Researcher: The target is a HEAT repeat domain-containing protein from Chloroflexota: MMTDNVNKLEYLLKQLNHVITSMRYSAARALGEYGDPAAIEPLLQTLKNDPVPAVRDAARIALLELGVDPTFAD

The starting design is an antibody Fv: VH: QVQLQQSGAEVKKPGESLKISCKGSGYTFTSYGIGWVRQMPGKGLEWMGIIYPEYSHTRYSPSFQGQVTISADKSISTAYMQWSSLKASDTAMYYCARQRLTTPEDDYSNPKRYFDIWGQGTMVTVSS VL: DIQMTQSPSTLSASVGDRVTITCRASQSIGSYLAWYQQKPGKAPKLLIYQASTLQSGVPSRFSGSESGTEFTLTISSLQPDDFATYYCQQYHIYPFTFGQGTKLEIK

Modelled complex:
């Protein structure tokens, strides 16, 4: 149970850097749905740096679920 | 002054629909989330879900997913909870509460996903 | 879901006593814990967030601490106004579950 939660977070954080766009998009959305604040800094990097607008938008929504006002991260 | 003003008490019968409201005033409504908490008679607090009105984004507790609908109308600074078909087990006090969002002036490692201001509650009684 | 277990369920104490209420999380939640006070017929009121930070306007006799997954609310010298039910809440991962509550009764 506890190990499963750590593995899920670590897996999703790795997928934020996946070469395939849809994997990065899905990972960003899943990190927000999971809700662990440890994802905030990685998602801020995605919002700032990902080349694909849809992935940046996914990071914006995830940051909102993590309690971060996404309008200031633009 | 910051307030969350909830709609008045309701007495309903099983099977009826209901929509209760929570109006925010004294602050920028769209800069905060509005969460909902159930308290059954004589029982503790239960987190039901939250809406972020600026984004029309909702998140439900699994226990309440599909049982209620949370919505908001940001043009009138109001959040809502709605039942399509009430049950006797829905008899409870329902609170709305405000959740602050973290900004660049804050420490991002310390998200503020707790409730800082609460509405007065709406008592809903469902009986035959 | 993260289970939050409070103890005791009911606590009787006298004015002036030092009172402690404990909340245990079923898994690590970091410091993402809040304490609320609820008086009969009233909405809950935020007392403490981030495990130990006192909300503005809350008397300094209230304090919070943490050790691992165990969190403690302390009232250093109980006052008549402190008769209430106290709830902890974790806000680490969804859903943000509450403890079952501790009713503080004044002897």
């Amino acid at each position: 149970m506890m190990t499963d939660n750590v593995n899920k977070l670590e897996y999703l954080l790795k997928q934020l850097n996946h070469v395939i766009t849809s994997m990065r998009y899905s990972a960003a959305r899943a990190l927000g749905e999971y809700g662990d604040p440890a994802a905030i800094e990685p998602l801020l990097q995605t919002l700032k740096n990902d080349p694909v607008p849809a992935v940046r938008d996914a990071a914006r929504i995830a940051l909102l679920e993590l309690g971060v006002d996404p309008t200031f991260a633009d | 002054q910051v307030q969350l003003q909830q709609s008045g008490a309701e007495v309903k019968k099983p099977g009826e629909s209901l929509k209760i409201s929570c109006k925010g005033s004294g602050y920028t409504f769209t800069s905060y989330g509005i969460g909902w908490v159930r308290q059954m008679p004589g029982k503790g607090l239960e987190w039901m879900g939250i809406i972020y009105p600026e984004y029309s984004h909702t998140r439900y507790s699994p226990s309440f997913q599909g049982q209620v609908t949370i919505s908001a109308d940001k043009s009138i600074s109001t959040a809502y909870m709605q039942w399509s078909s009430l049950k006797a087990s829905d008899t409870a006090m329902y609170y709305c509460a405000r959740q602050r969002l973290t900004t660049p002036e804050d420490d991002y490692s310390n998200p503020k996903r707790y409730f800082d201001i609460w509405g007065q509650g709406t008592m809903v009684t469902v009986s035959s | 879901d993260i289970q939050m277990t409070q103890s005791p369920s009911t606590l009787s104490a006298s004015v002036g006593d030092r009172v402690t209420i404990t909340c245990r999380a079923s898994q690590s939640i970091g410091s993402y814990l809040a304490w609320y006070q609820q008086k009969p017929g009233k909405a809950p009121k935020l007392l403490i967030y981030q495990a130990s930070t006192l909300q503005s306007g809350v008397p300094s006799r209230f304090s919070g601490s943490e050790s691992g997954t165990e969190f403690t609310l302390t009232i250093s010298s109980l006052q008549p106004d402190d008769f209430a039910t106290y709830y902890c809440q974790q806000y680490h991962i969804y859903p943000f579950t509450f403890g079952q509550g501790t009713k503080l009764e004044i002897k």

Where does it sit?

Modeller: Mainly across target residues E33 to L44 and L64 to F72, helices and adjoining loops. Heavy-chain CDR-H2 meets target L64 and E65, CDR-H3 follows the loop around G67, and the light chain covers G35 to P37. Numbering is sequential along each chain. All structures and outcomes here are computed, so real binding may differ.

Researcher: The first step combines heavy-chain Y52W and Y55A with light-chain Y94D. Both heavy-chain tyrosines touch target L64, Y55 also P70, while Y94 contacts G35 and hydrogen-bonds to E65's backbone. Is the prediction better, worse or a tie?

Modeller: Worse. Heavy-chain W52 adds target E65, but A55 and light-chain D94 only graze the surface. Losing two rings and placing a carboxylate near target E33 may both cost something.

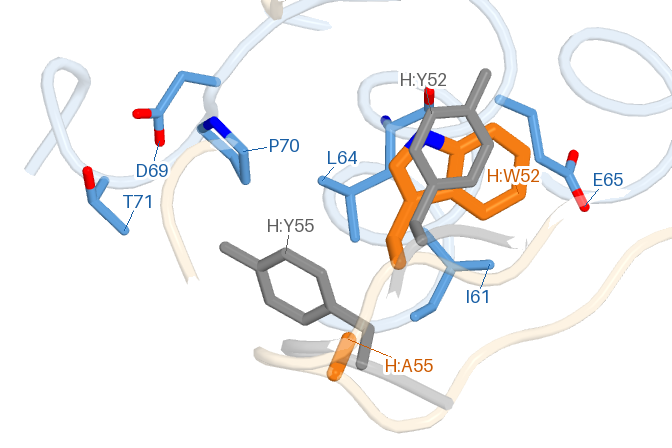
Heavy-chain Y55A and Y52W near target L64, E65 and P70, with old side chains gray, new ones orange and target residues blue. These views use one predicted model apiece and draw its polar contacts as dashes; the text counts only contacts that most of the models share.

Researcher: Next, heavy-chain Y55S, L101S and Y108L. Y55 covers target L64 and P70; L101 touches L64, G67 and D69; Y108 meets I40, L44 and V68. Is this a stronger predicted binder?

Modeller: No, far weaker, with no reliable placement on the target. Shrinking three packing residues together probably removes too much nonpolar surface.

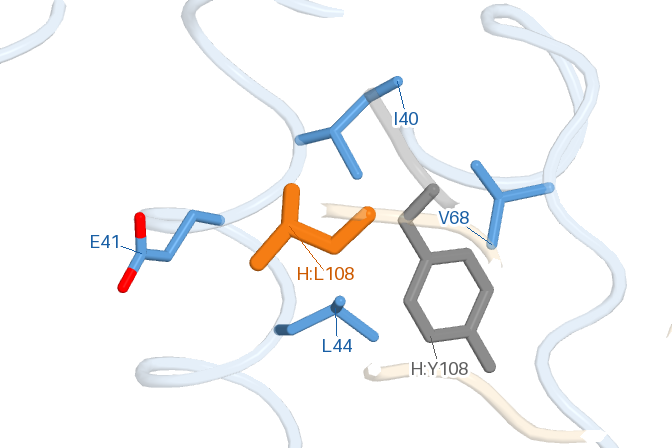
Heavy-chain Y108L beside target I40, L44 and V68.

Researcher: Heavy-chain R113 hydrogen-bonds to the backbone of target G35 and E65 and touches P37, L66 and G67. Does R113Q help or harm predicted binding?

Modeller: It harms it greatly, leaving the docking uncertain. Shorter, neutral glutamine presumably cannot bridge the two target segments as arginine does.

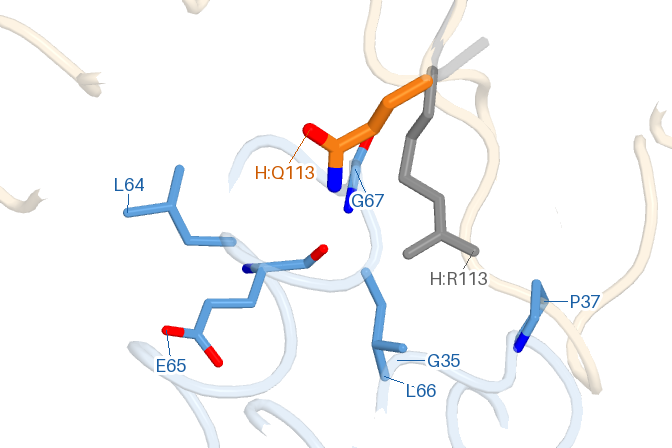
Heavy-chain R113Q, overlaid on the earlier design's pose, near target G35, E65 and G67.

Researcher: How does heavy-chain L101N rank alone? The leucine lies against target L64, G67 and D69.

Modeller: Far worse in the prediction. Asparagine keeps only target D69. A polar amide seems a poor replacement for leucine's fit against L64 and G67.

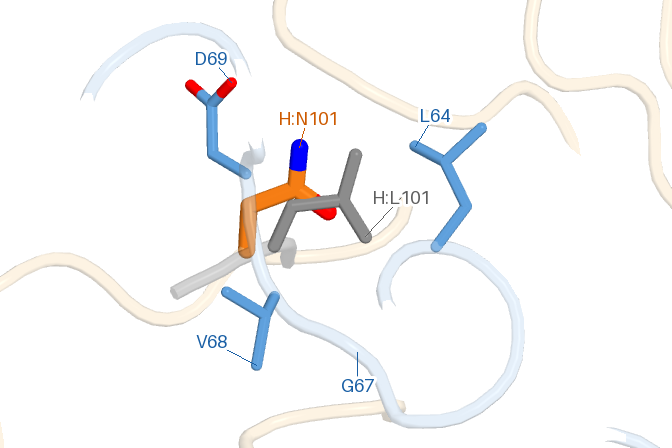
Heavy-chain L101N beside target L64, G67 and D69.

Researcher: Heavy-chain Y52 rests on target L64, and light-chain S28 has no steady contact. Do Y52L and S28A together strengthen predicted binding?

Modeller: No, they weaken it. Heavy-chain L52 still touches target L64 and light-chain A28 stays free, but heavy-chain R113 loses its bond to E65's backbone. The effect may be indirect.

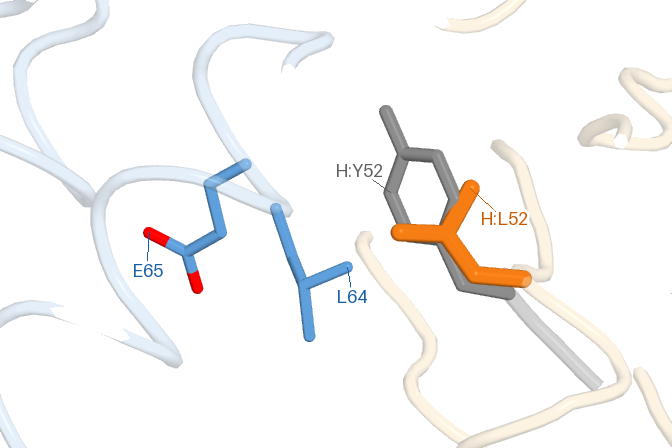
Heavy-chain Y52L beside target L64 and E65.

Researcher: Light-chain Y94 touches target G35 and E65, bonding to the latter's backbone. Is Y94H expected to help or harm?

Modeller: It helps, and becomes the incumbent. Histidine still touches target E65, but now hydrogen-bonds to E33's backbone and pairs backbone to backbone with Y34. The smaller polar ring probably suits this helix end.

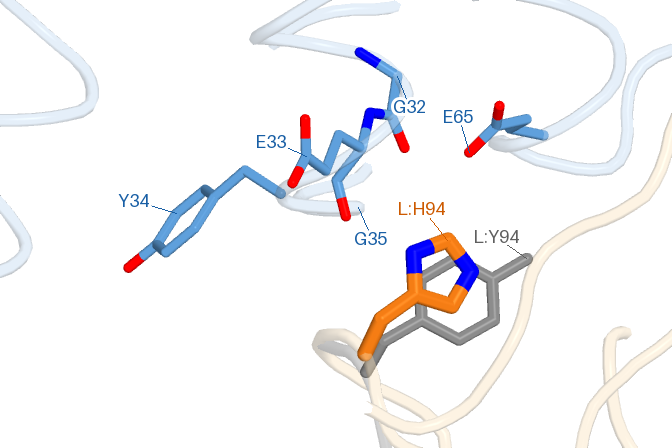
Light-chain Y94H near target E33, Y34 and E65.

Researcher: Now heavy-chain E54G with light-chain I93L. E54 has no stable contact, and I93 lies on target Y34 and D36. What is the predicted verdict?

Modeller: Better, so both carry forward. Light-chain L93 keeps those partners, H94 gains target G35, and heavy-chain G54 makes no steady contact. Leucine may settle its loop, or removing a negative charge may suit this acidic site; the pair cannot be separated.

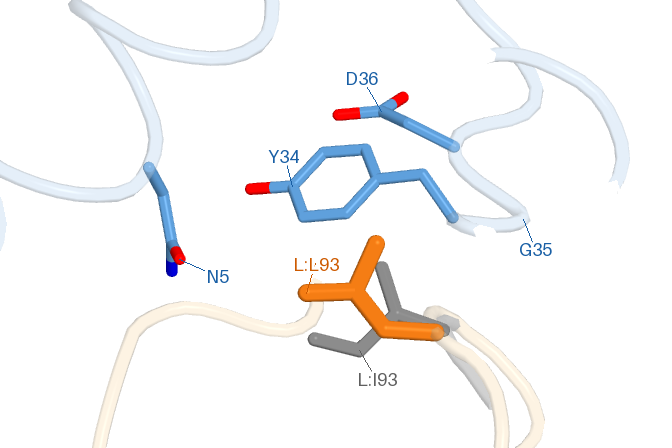
Light-chain I93L beside target Y34 and D36.

Researcher: Heavy-chain P111 sits against target P37 and I40. Is P111I a stronger predicted binder?

Modeller: No, about the same, so the incumbent stays. Isoleucine keeps only target I40, and heavy-chain T102 loses a bond to G67's backbone. Either nonpolar residue seems acceptable.

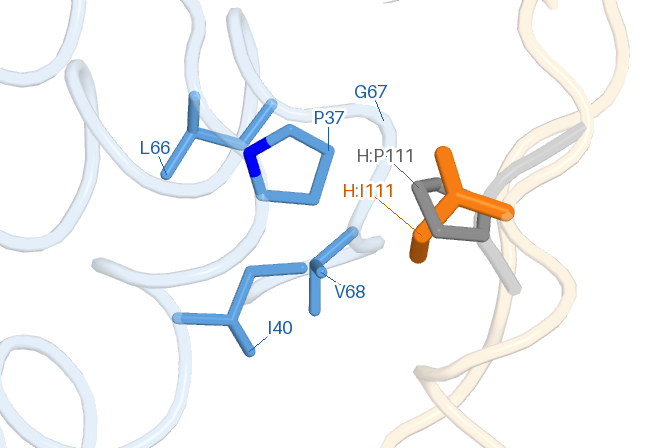
Heavy-chain P111I beside target P37 and I40.

Researcher: Take heavy-chain Y55F, H57N and Y108R. Y55 covers target L64 and P70 and now bonds to D69. H57 touches I61 and L64 and bonds to E65. Y108 meets I40, L44 and V68. Help or harm?

Modeller: Harm, as modelled. Both hydrogen bonds go, as does heavy-chain R113's bond to target E65. Heavy-chain R108 forms a salt bridge with target E41 but leaves I40 and V68. The new charge pair apparently cannot cover those losses.

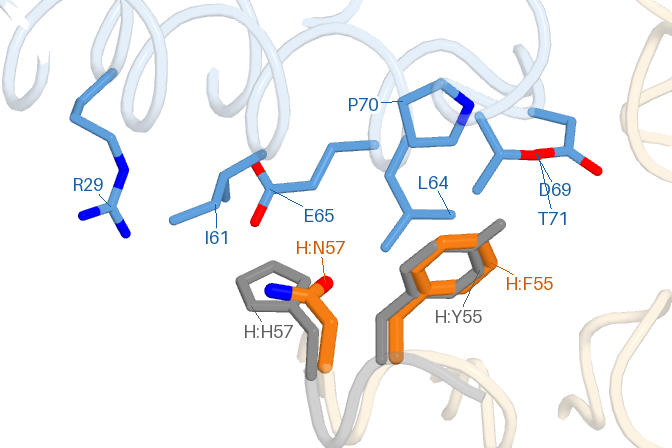
Heavy-chain Y55F and H57N near target L64, E65 and D69.

Researcher: What is the prediction for heavy-chain T102I, Y108H and P111I? T102 pairs with the backbone of target G67 and D69, Y108 covers I40, L44 and V68, and P111 touches P37 and I40.

Modeller: Better, and all three enter the incumbent. Heavy-chain I102 keeps the pairing and adds target V68, I111 holds P37 and I40, and H108 retains only I40. Heavy-chain P104 gains target L44, V68 and A73, suggesting the loop repacks over this nonpolar patch. P111I alone tied, so the gain probably needs at least one of the others.

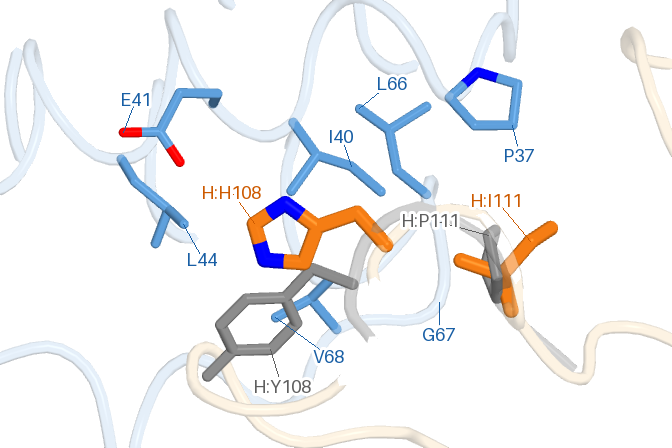
Heavy-chain Y108H and P111I near target P37, I40, L44 and V68.

Researcher: Light-chain L93 lies on target Y34 and D36. Does L93M bind more strongly in the prediction?

Modeller: No, more weakly. Methionine keeps both partners, but light-chain H92 loses target D36, and H94 loses its bonds to the backbone of G32 and E33. The flexible side chain may support its neighbours less well.

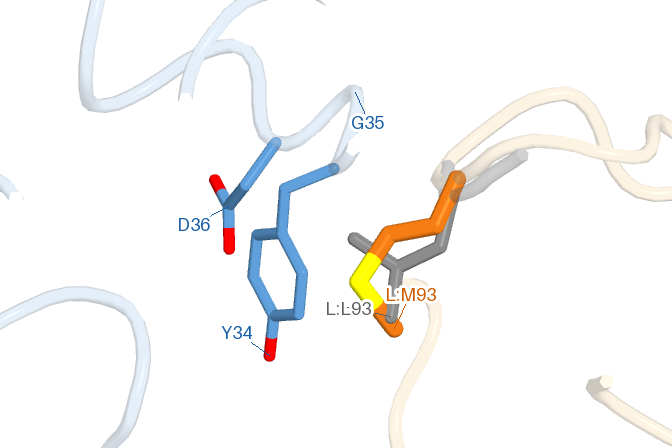
Light-chain L93M beside target Y34 and D36.

Researcher: Heavy-chain L101 touches target L64, G67 and D69, while R113 bonds to the G35 and E65 backbone. Should L101F with R113K help or harm?

Modeller: The predicted harm is large. Heavy-chain F101 adds target V68, but K113 bonds only to G35. Heavy-chain Y55 leaves target P70 and P104 leaves F72. Lysine drops half the bridge, and the bulkier ring may displace neighbours.

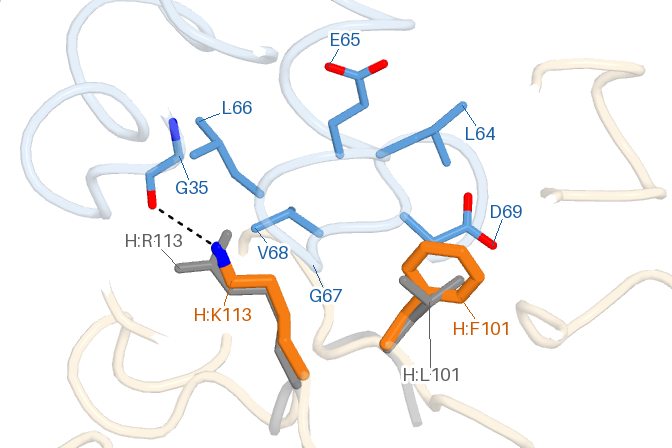
Heavy-chain R113K and L101F near target G35, L64, E65 and G67.

Researcher: And heavy-chain R113K with T103S? T103 touches target F72, and R113 links G35 with E65. Better, worse or level?

Modeller: Predicted worse. Serine retains target F72, while lysine again misses E65. Light-chain bonds from Q27 to target N5 and from H94 to G32 also go. Positive charge alone seems insufficient, though lysine is never tested by itself.

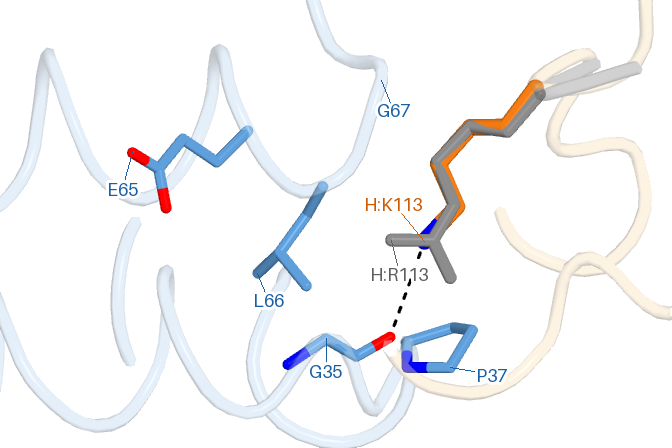
Heavy-chain R113K near target G35 and E65.

Researcher: Light-chain Y32 rests on target P37, and L93 on Y34 and D36. Do Y32M and L93D give a stronger modelled binder?

Modeller: No, a weaker one. Methionine keeps target P37, but aspartate hardly reaches the surface, and light-chain Q27, H92 and H94 each lose a contact. A carboxylate near target E33 and D36 is plausibly repelled.

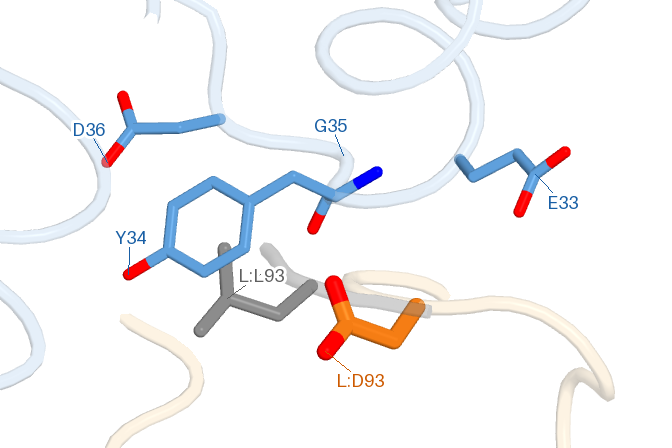
Light-chain L93D near target E33, Y34 and D36.

Researcher: Consider heavy-chain R59Y and L101F with light-chain H94Y. R59 forms a salt bridge with target E65, L101 touches L64, G67 and D69, and H94 bonds along G32 to Y34. Is the expected effect helpful or harmful?

Modeller: Very harmful. The salt bridge goes, and light-chain Y94 trades histidine's bonds for one to target E65, undoing an earlier gain. Heavy-chain F101 again adds target V68 while Y55 loses P70. All three may contribute.

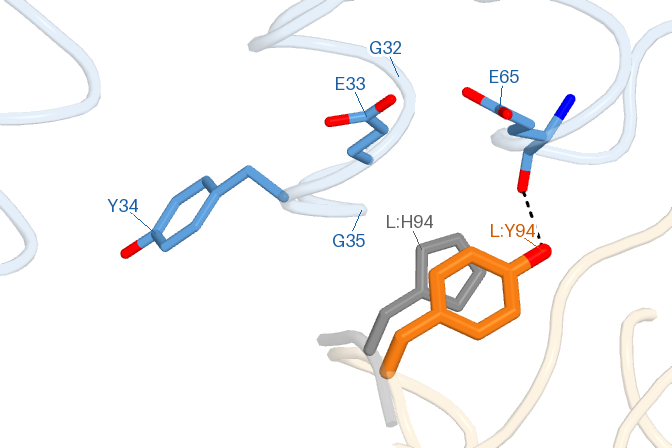
Light-chain H94Y near target G32, E33, Y34 and E65.

Researcher: How do heavy-chain Y55W, H57F and R59I compare? Y55 now bonds to target D69 and T71, H57 bonds to E65, and R59 supplies the salt bridge.

Modeller: A predicted tie, so the incumbent stands. Those polar links vanish, but heavy-chain W55 packs against target R60, L64 and P70, F57 against I61, L64 and E65, and I59 against E65. Nonpolar packing perhaps compensates.

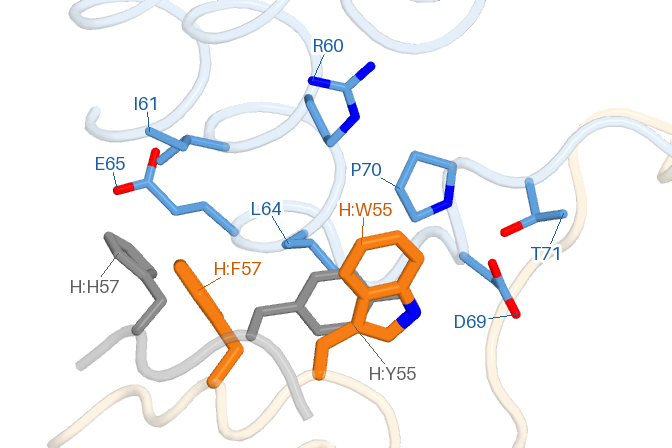
Heavy-chain Y55W and H57F near target R60, I61, L64 and E65.

Researcher: Heavy-chain I102 pairs with the backbone of target G67 and D69 and touches V68. Is I102V expected to bind more strongly?

Modeller: No, about equally, and isoleucine stays. Valine preserves all those contacts, so the extra carbon seems dispensable.

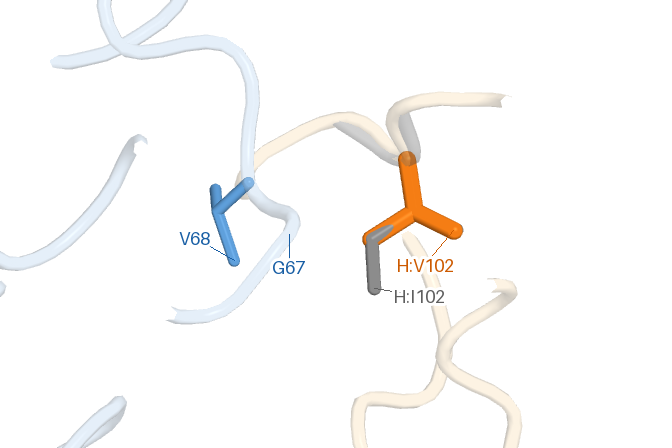
Heavy-chain I102V beside target G67 and V68.

Researcher: Which design is best overall?

Modeller: The incumbent, predicted to be far better than the start, with a confidently modelled interface. It carries heavy-chain E54G, T102I, Y108H and P111I, and light-chain I93L and Y94H: VH: QVQLQQSGAEVKKPGESLKISCKGSGYTFTSYGIGWVRQMPGKGLEWMGIIYPGYSHTRYSPSFQGQVTISADKSISTAYMQWSSLKASDTAMYYCARQRLITPEDDHSNIKRYFDIWGQGTMVTVSS VL: DIQMTQSPSTLSASVGDRVTITCRASQSIGSYLAWYQQKPGKAPKLLIYQASTLQSGVPSRFSGSESGTEFTLTISSLQPDDFATYYCQQYHLHPFTFGQGTKLEIK

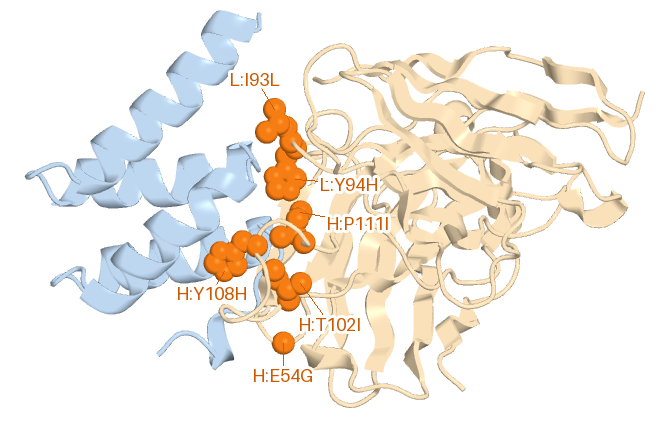
The final complex, with the target pale blue, the binder pale orange and changed side chains as orange spheres.

Researcher: What does this target want from a binder?

Modeller: The predictions favor hydrogen bonds to its exposed backbone, surrounded by well-fitted nonpolar side chains. Heavy-chain R113 bridges target G35 and E65, light-chain H94 reads the backbone from G32 to Y34, and heavy-chain 102 pairs with G67 and D69, taking isoleucine or valine.

They favor leucine at heavy-chain 101 against target L64 and G67, and at light-chain 93 against Y34 and D36. Heavy-chain P104, H108 and I111 cover the nonpolar patch around target I40, L44 and V68. CDR-H2 has more freedom: with heavy-chain Y52 retained, positions 55, 57 and 59 do about as well with hydrogen bonds and a salt bridge as with bulky nonpolar packing.

They argue against replacing heavy-chain R113 or L101 and against methionine at light-chain 93. On the evidence of combined changes only, they also disfavor small residues at heavy-chain 55 and acidic ones at light-chain 93 or 94.